The target was nitrilotriacetate monooxygenase component B from Leucobacter: MSPDTATHATSPATPGVAPDAAAPAAAHTLPFDDRSYRDVMGSFASGVTVITTQGLDGPVGFTCQSFYSVSIDPPLVSFSIARTSRSLSAVRAHGRVVVNFLSAQQQHLSGQFARSGTDKWQGVEWTPSVSNGVPTLEGVTGWVAGDIEREIEAGDHLIFLVRVSGISTDPDRAPLLFYRGAYRELEYMI

We began with this 64-residue minibinder: MTEEERKSQEAYEKFEEAKEALQRGNKDVSEETIKALEDLLNYDDSEAYFFKSEVENVLRRLRR

Structure prediction before any mutation:
Amino acid sequence: MSPDTATHATSPATPGVAPDAAAPAAAHTLPFDDRSYRDVMGSFASGVTVITTQGLDGPVGFTCQSFYSVSIDPPLVSFSIARTSRSLSAVRAHGRVVVNFLSAQQQHLSGQFARSGTDKWQGVEWTPSVSNGVPTLEGVTGWVAGDIEREIEAGDHLIFLVRVSGISTDPDRAPLLFYRGAYRELEYMI
Amino acid sequence: MTEEERKSQEAYEKFEEAKEALQRGNKDVSEETIKALEDLLNYDDSEAYFFKSEVENVLRRLRR
Repeated sequence: MSPDTATHATSPATPGVAPDAAAPAAAHTLPFDDRSYRDVMGSFASGVTVITTQGLDGPVGFTCQSFYSVSIDPPLVSFSIARTSRSLSAVRAHGRVVVNFLSAQQQHLSGQFARSGTDKWQGVEWTPSVSNGVPTLEGVTGWVAGDIEREIEAGDHLIFLVRVSGISTDPDRAPLLFYRGAYRELEYMI
Repeated sequence: MTEEERKSQEAYEKFEEAKEALQRGNKDVSEETIKALEDLLNYDDSEAYFFKSEVENVLRRLRR
């Protein structure tokens, strides 16, 4: 999801080989650091999801901001997951997921599913999805269920393309939003 | 629970306390709390990238 930035490594001189003094340490010359990158990415407001699947020892899930609608025909969505995520092996092995759209009342689940090395499922209310049997969180604004169709290498993450087989929405629930490092809620305007 | 898991849980608890203090308009949190939040930024926890933005936001507000 993060752009490869518009600023790239210094190119060699036009004919033949660049002078040796210009060794390409260009990745180290990006005009931003991780903190400023996160600050800028935070300018793009989003909902919050929890991606769920089934592991060998029970349900698996992780908080994910990188959800995106991709295609209507066929129905495809995407999300990304870090290569080092403890959830990755379950996603690959089970091959089916639910994307749970968190509601405004579920800020605590956003934090809970973002904390590796804990019992993420303590106190969590869920049922198997009617679509694919994957754990589906109660109280969400909606969900998308599907099969992993494709895995795409994307730097320090993988992008998963999901073929959607089931959907649901609860229009009476307000969404959990995230913007500039803080959770937000909708404000009535007219 | 391992010692690392216990320290991580304690740091998350202090983070929640700091957020509650800010909601009450109280920026006078202990140096121990500030240290715990800074430690959260150093955890190598890839599922927590957007969470680090939240921690950074809280630290910024505490330091204003």

The site had several chemically distinct parts. Binder helix 3 lay against the target's aromatic Phe178 and Tyr183 and reached a charged patch of Arg35, Arg38 and Asp39. The preceding binder loop placed Glu47 among target Ser85, Ser87 and Lys120, while helix 1 touched target Arg115. Every structure and binding outcome here is a prediction, with no measured affinity behind it.

## Step 1: Y12H, E54K, R60E

Together, Y12H, E54K and R60E were predicted to impair binding severely. Tyr12 had rested on target Arg115, Glu54 on the aromatic pair, and Arg60 had formed a salt bridge with target Asp39. The mutant could not be placed reliably, and no single mutation could be blamed.

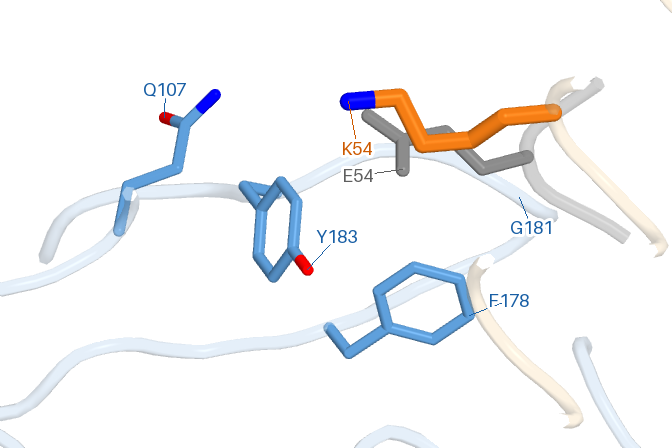
E54K near target Phe178 and Tyr183, with the old side chain gray, the new one orange and target residues blue. The close-ups each come from a single predicted structure, whose polar contacts are dashed; the text counts only contacts that most of the models share.

## Step 2: V55A

V55A scored below the working design, still our starting sequence. Val55, in helix 3, had no stable target contact, and the mutant's pose was uncertain. Perhaps the smaller alanine weakened the binder's own packing.

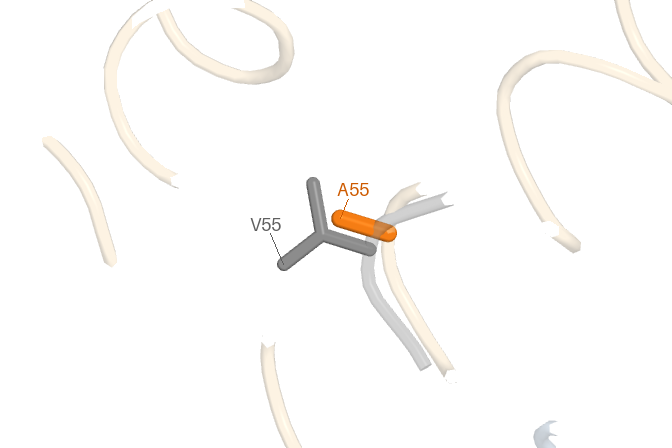
V55A, with no target residue near enough to draw.

## Step 3: E47D

E47D was predicted to be tolerated, but brought no gain and was not kept. The shorter acid held on to target Phe62 and Ser85 while losing the hydrogen bonds to Ser87 and the salt bridge with Lys120. The contacts did not explain why this cost so little.

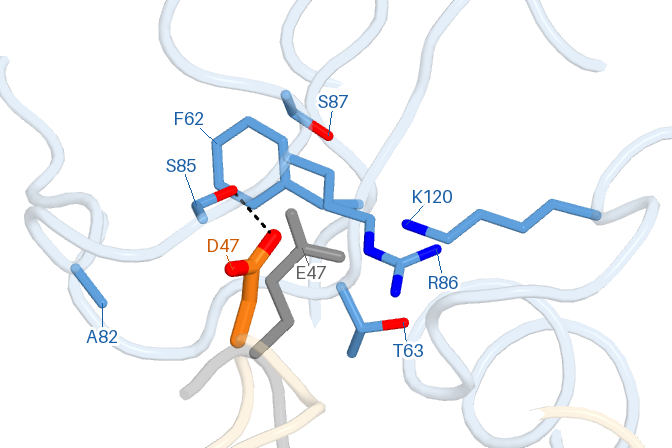
E47D among target Phe62, Ser85, Ser87 and Lys120.

## Step 4: E54D

E54D was predicted to diminish binding. Glu54 had leaned on target Phe178 and Tyr183, whereas aspartate gave no dependable pose. Since the charge was unchanged, side-chain length probably mattered.

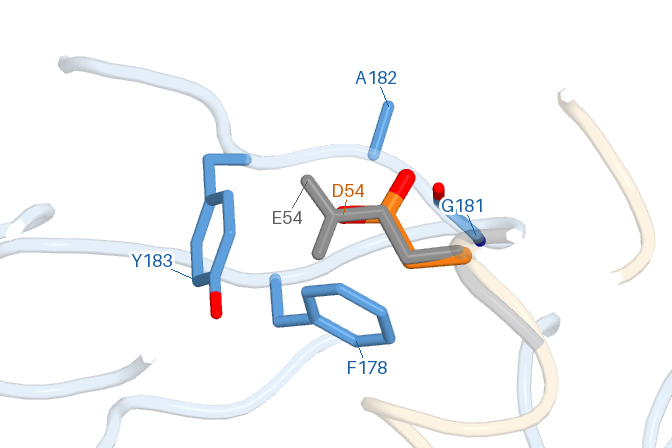
E54D beside target Phe178 and Tyr183.

## Step 5: E47R, K52Q, E56D

The combination of E47R, K52Q and E56D was predicted to be damaging, and no clear binding mode emerged. Lys52 and Glu56 had both engaged target Arg38, and Glu47 had paired with target Lys120. Reversing that loop charge was a plausible cause, though it was not isolated.

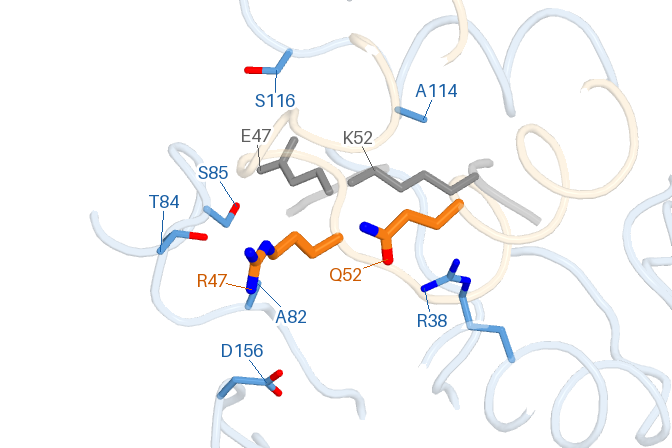
E47R and K52Q with target Arg38, Ser85 and Ser116.

## Step 6: F50I

F50I was predicted to improve binding and entered the working design. In helix 3, Phe50 had contacted target Thr63, Gln65, Phe178 and Tyr183. Isoleucine kept Gln65 and Phe178 and reached target Val48, suggesting that a compact, branched hydrophobe fitted better. Elsewhere, binder Glu38 gained a salt bridge with target Arg35, and binder Glu56 and Arg60 no longer sat near like charges.

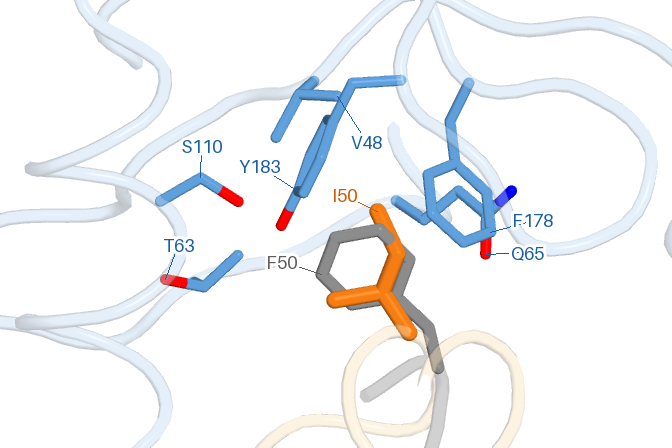
F50I among target Val48, Gln65, Phe178 and Tyr183.

## Step 7: E54I

With E54I, the binder scored below the new working design. Isoleucine might seem a natural partner for target Phe178 and Tyr183, where glutamate had rested, yet the complex became uncertain. Hydrophobicity apparently could not replace glutamate's reach or charge.

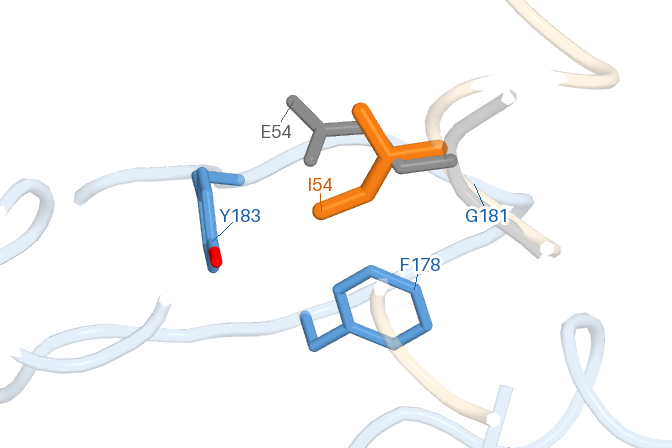
E54I near target Phe178, Gly181 and Tyr183.

## Step 8: E47K

E47K was predicted to impair binding. Glutamate had accepted hydrogen bonds from the target's Ser85 to Ser87 stretch and paired with its Lys120; lysine merely grazed target Thr84. A site offering hydrogen-bond donors and a positive charge probably had little use for another cation.

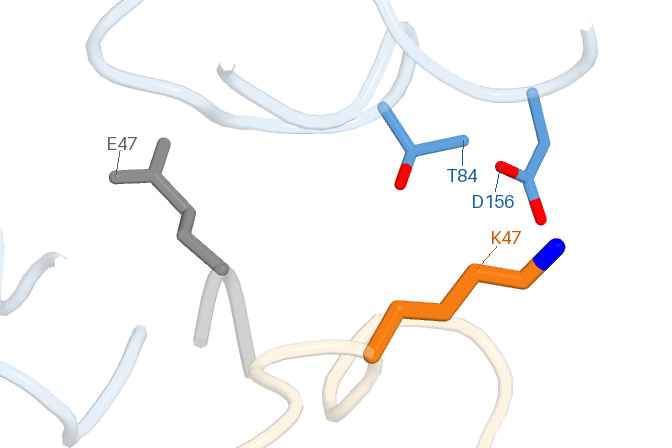
E47K near target Thr84 and Asp156, with the old binder laid onto the new pose.

## Step 9: Y49S

Y49S scored about level with the working design and was not adopted. The tyrosine in helix 3 had lain against target Arg38, while serine found no lasting partner, so that contact appeared dispensable.

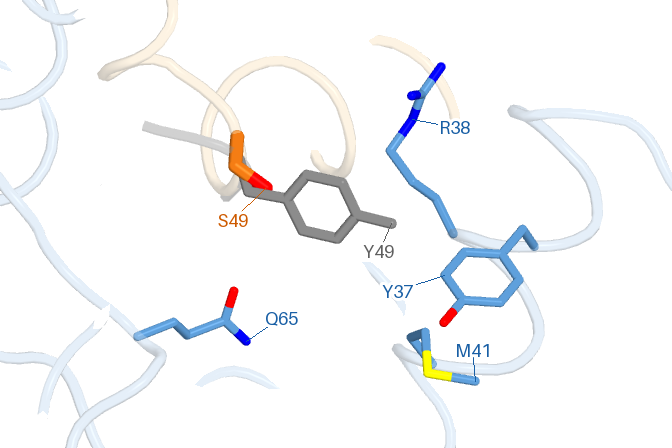
Y49S near target Tyr37, Arg38 and Met41.

## Step 10: Q9N, S46P, E56Q

Q9N, S46P and E56Q were jointly predicted to boost binding, and all were carried forward. In helix 1, Asn9 preserved the hydrogen bond to target Arg115. Ser46 had only brushed target Ala114 and Ser116, whereas proline settled against target Thr84 and Ser85, possibly stiffening the binder loop.

Gln56 traded a salt bridge with target Arg38 for hydrogen bonds to Arg38, Asp39 and the Arg35 backbone. An amide both donates and accepts, which may suit this mixed-charge patch, but the credit belonged to the set.

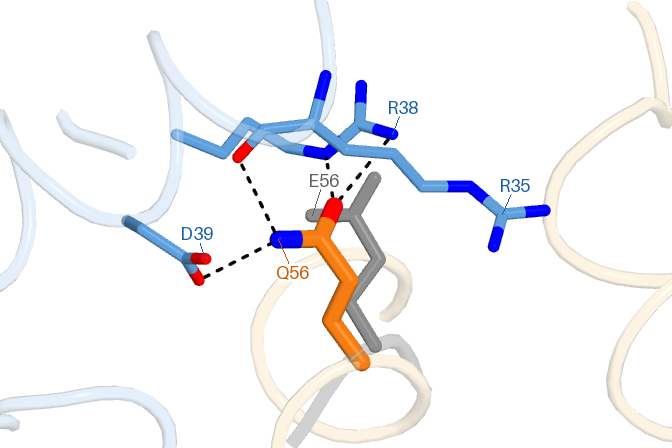
E56Q facing target Arg35, Arg38 and Asp39.

## Step 11: D45L, P46N, Q56R

The variant carrying D45L, P46N and Q56R scored far below the working design. In the loop, Leu45 still touched target Ser116 but could hydrogen-bond only through its backbone, and Asn46 lost proline's packing. Arg56 replaced glutamine's hydrogen bonds with a positive charge beside target Arg38. Any of these could have contributed.

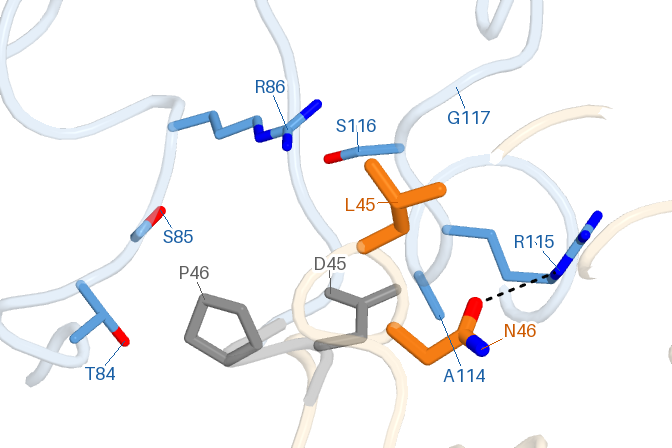
D45L and P46N near target Thr84, Ser85 and Ser116.

## Step 12: Y12S, D45E, I50L

Y12S, D45E and I50L were predicted to diminish binding sharply. Ser12 scarcely reached target Arg115, where tyrosine had packed. Glu45 retained the bonds to target Ser116, and Leu50 kept isoleucine's partners while adding target Tyr183. Losing the ring was therefore a reasonable suspect, though never tested alone.

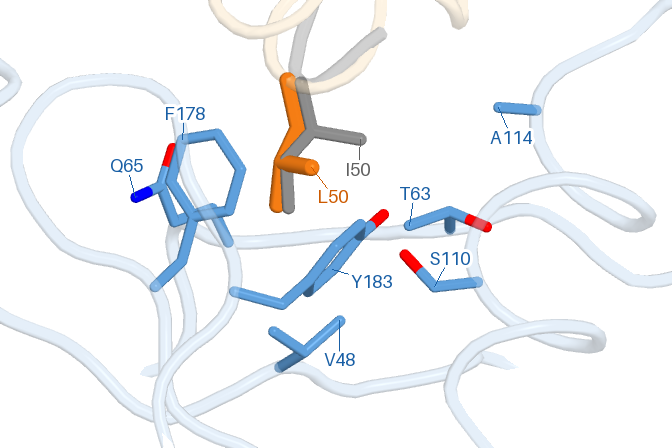
I50L among target Val48, Gln65, Phe178 and Tyr183.

## Step 13: S53D

S53D was predicted to be tolerated, and the working design kept its serine. In helix 3, aspartate stayed against target Phe178 and added a salt bridge with target Arg38. Losses elsewhere, including the bridge from binder Glu38 to target Arg35, may have cancelled the benefit.

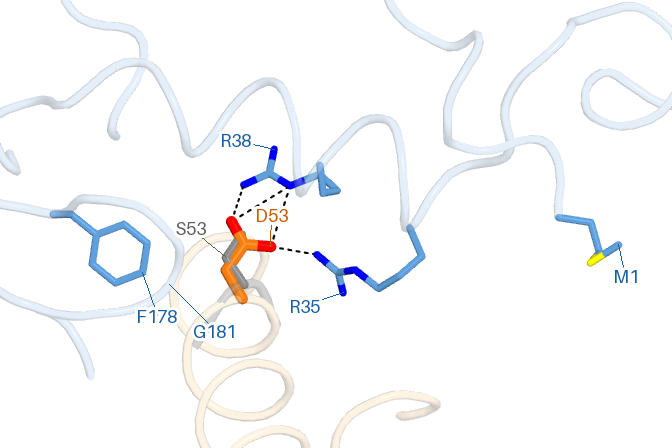
S53D with target Arg38 and Phe178.

## Step 14: E54D

E54D, now made in the updated working design, was predicted to be highly damaging. Aspartate touched target Phe178 but lost Tyr183, and binder Ser8 and Asn9 lost their hydrogen bonds to target Arg115. This supported the idea that glutamate's length helped seat the binder.

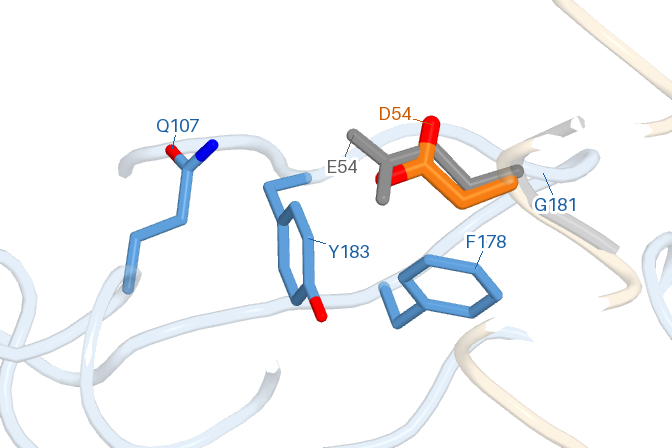
E54D near target Gln107, Phe178 and Tyr183.

## Step 15: L41A

L41A scored below the working design. From helix 2, leucine had pressed against target Arg35, which alanine hardly reached. Binder Asn42 gained a hydrogen bond to that arginine, but it apparently could not make up for the lost nonpolar bulk.

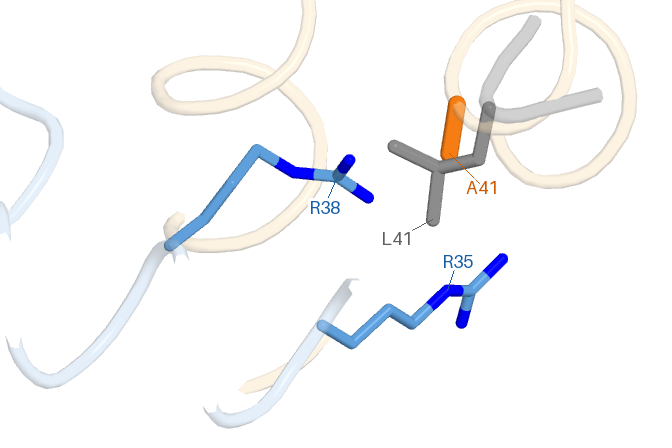
L41A beside target Arg35 and Arg38.

## Step 16: E16M, L41I, F51L

As a group, E16M, L41I and F51L were predicted to be advantageous, and they joined the working design. Ile41 maintained the packing against target Arg35. Leu51, in helix 3, met target Arg115, whereas phenylalanine had made no consistent contact. Position 16, in helix 1, had no steady target partner before or after.

Binder Glu5 also gained a salt bridge with target Arg86, and binder Asn57 recovered a hydrogen bond to the target's Arg180 backbone. Which mutation mattered most remained unresolved.

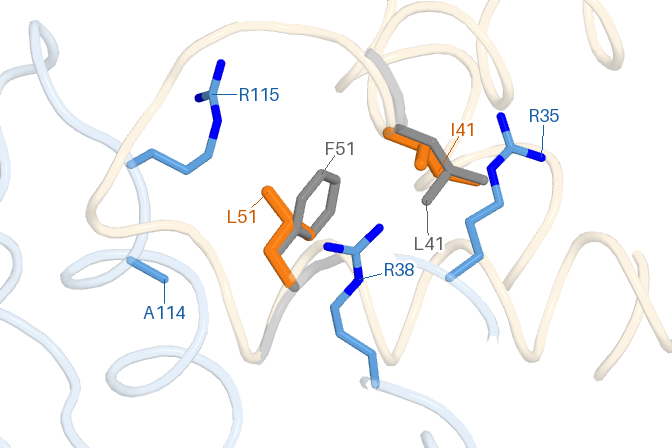
L41I and F51L with target Arg35 and Arg115.

## Step 17: T33V, S53D, E54I

Combining T33V, S53D and E54I was predicted to impair binding. Val33, like the threonine before it in helix 2, made no regular target contact. Asp53 again paired with target Arg38, and Ile54 touched target Phe178, Ala182 and Tyr183. However, binder Glu38 and Ile41 both lost target Arg35, so local gains may have come at the expense of helix 2.

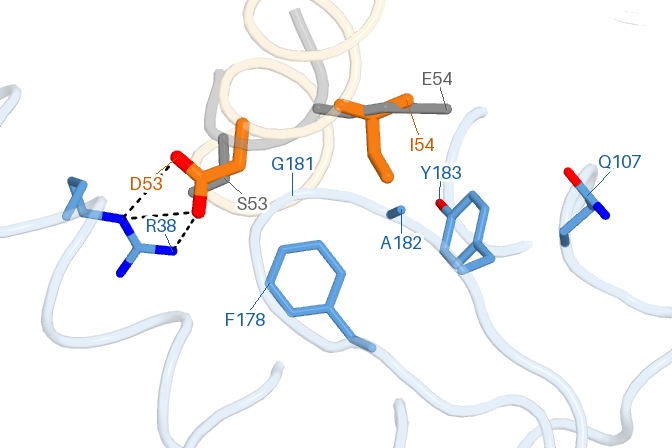
E54I and S53D with target Arg38, Phe178 and Tyr183.

## Step 18: K7R, E47D, E54I

With K7R, E47D and E54I, the binder scored far below the working design. Position 7, in helix 1, had no stable contact either way. Asp47 kept the bridge to target Lys120 but lost Phe62 and Ser87, while Ile54 retained the aromatic pair. The earlier single mutations made E54I the likelier culprit, though E47D might have cost more in this background.

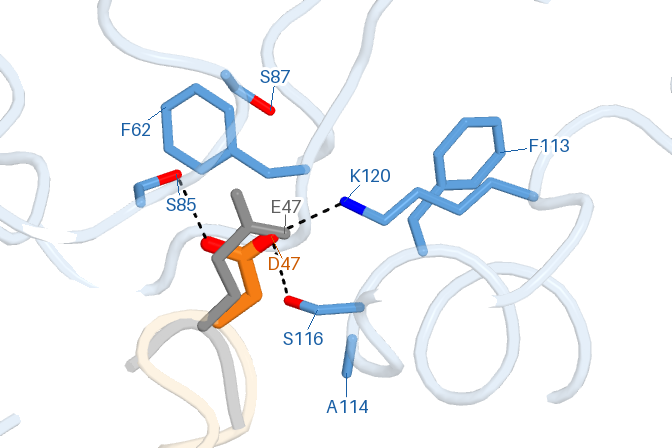
E47D among target Phe62, Ser85, Ser87 and Lys120.

## What the predictions favored

The best design came from step 16 and scored far above the start: MTEEERKSNEAYEKFMEAKEALQRGNKDVSEETIKALEDLINYDDPEAYILKSEVQNVLRRLRR

It carried Q9N, E16M, L41I, S46P, F50I, F51L and E56Q.

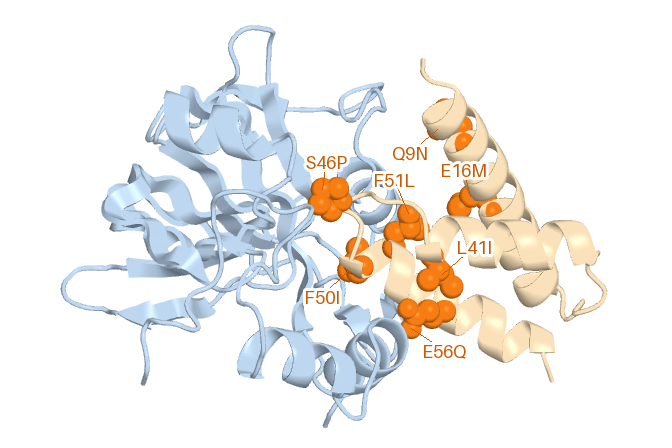
The final complex, with the target pale blue, the binder pale orange and side chains that differ from the start as orange spheres.

At the center of the interface, the predictions favored binder Ile50 against target Val48, Gln65 and Phe178, the only gain traced to a single mutation. Beside it, they favored the long, acidic Glu54 across target Phe178 and Tyr183. In the binder loop, they preferred an acid at position 47 facing target Ser85 and Lys120, with glutamate also reaching Ser87.

Around this center, the favored design offered a bulky aliphatic residue at position 41 to target Arg35, and Asn9, Tyr12 and Leu51 to target Arg115. Binder Asp45 hydrogen-bonded to target Ser116, Pro46 supplied loop packing, and the neutral Gln56 linked target Arg38 and Asp39. Apart from position 41, these choices were tested only in combinations. Binder positions 49 and 53 each tolerated a substitution.

The predictions argued against a positive charge at binder position 47, trimming position 41 to alanine, and every replacement tried for Glu54. More tentatively, they discouraged removing the ring at position 12 or placing arginine at position 56, next to the target's own arginines.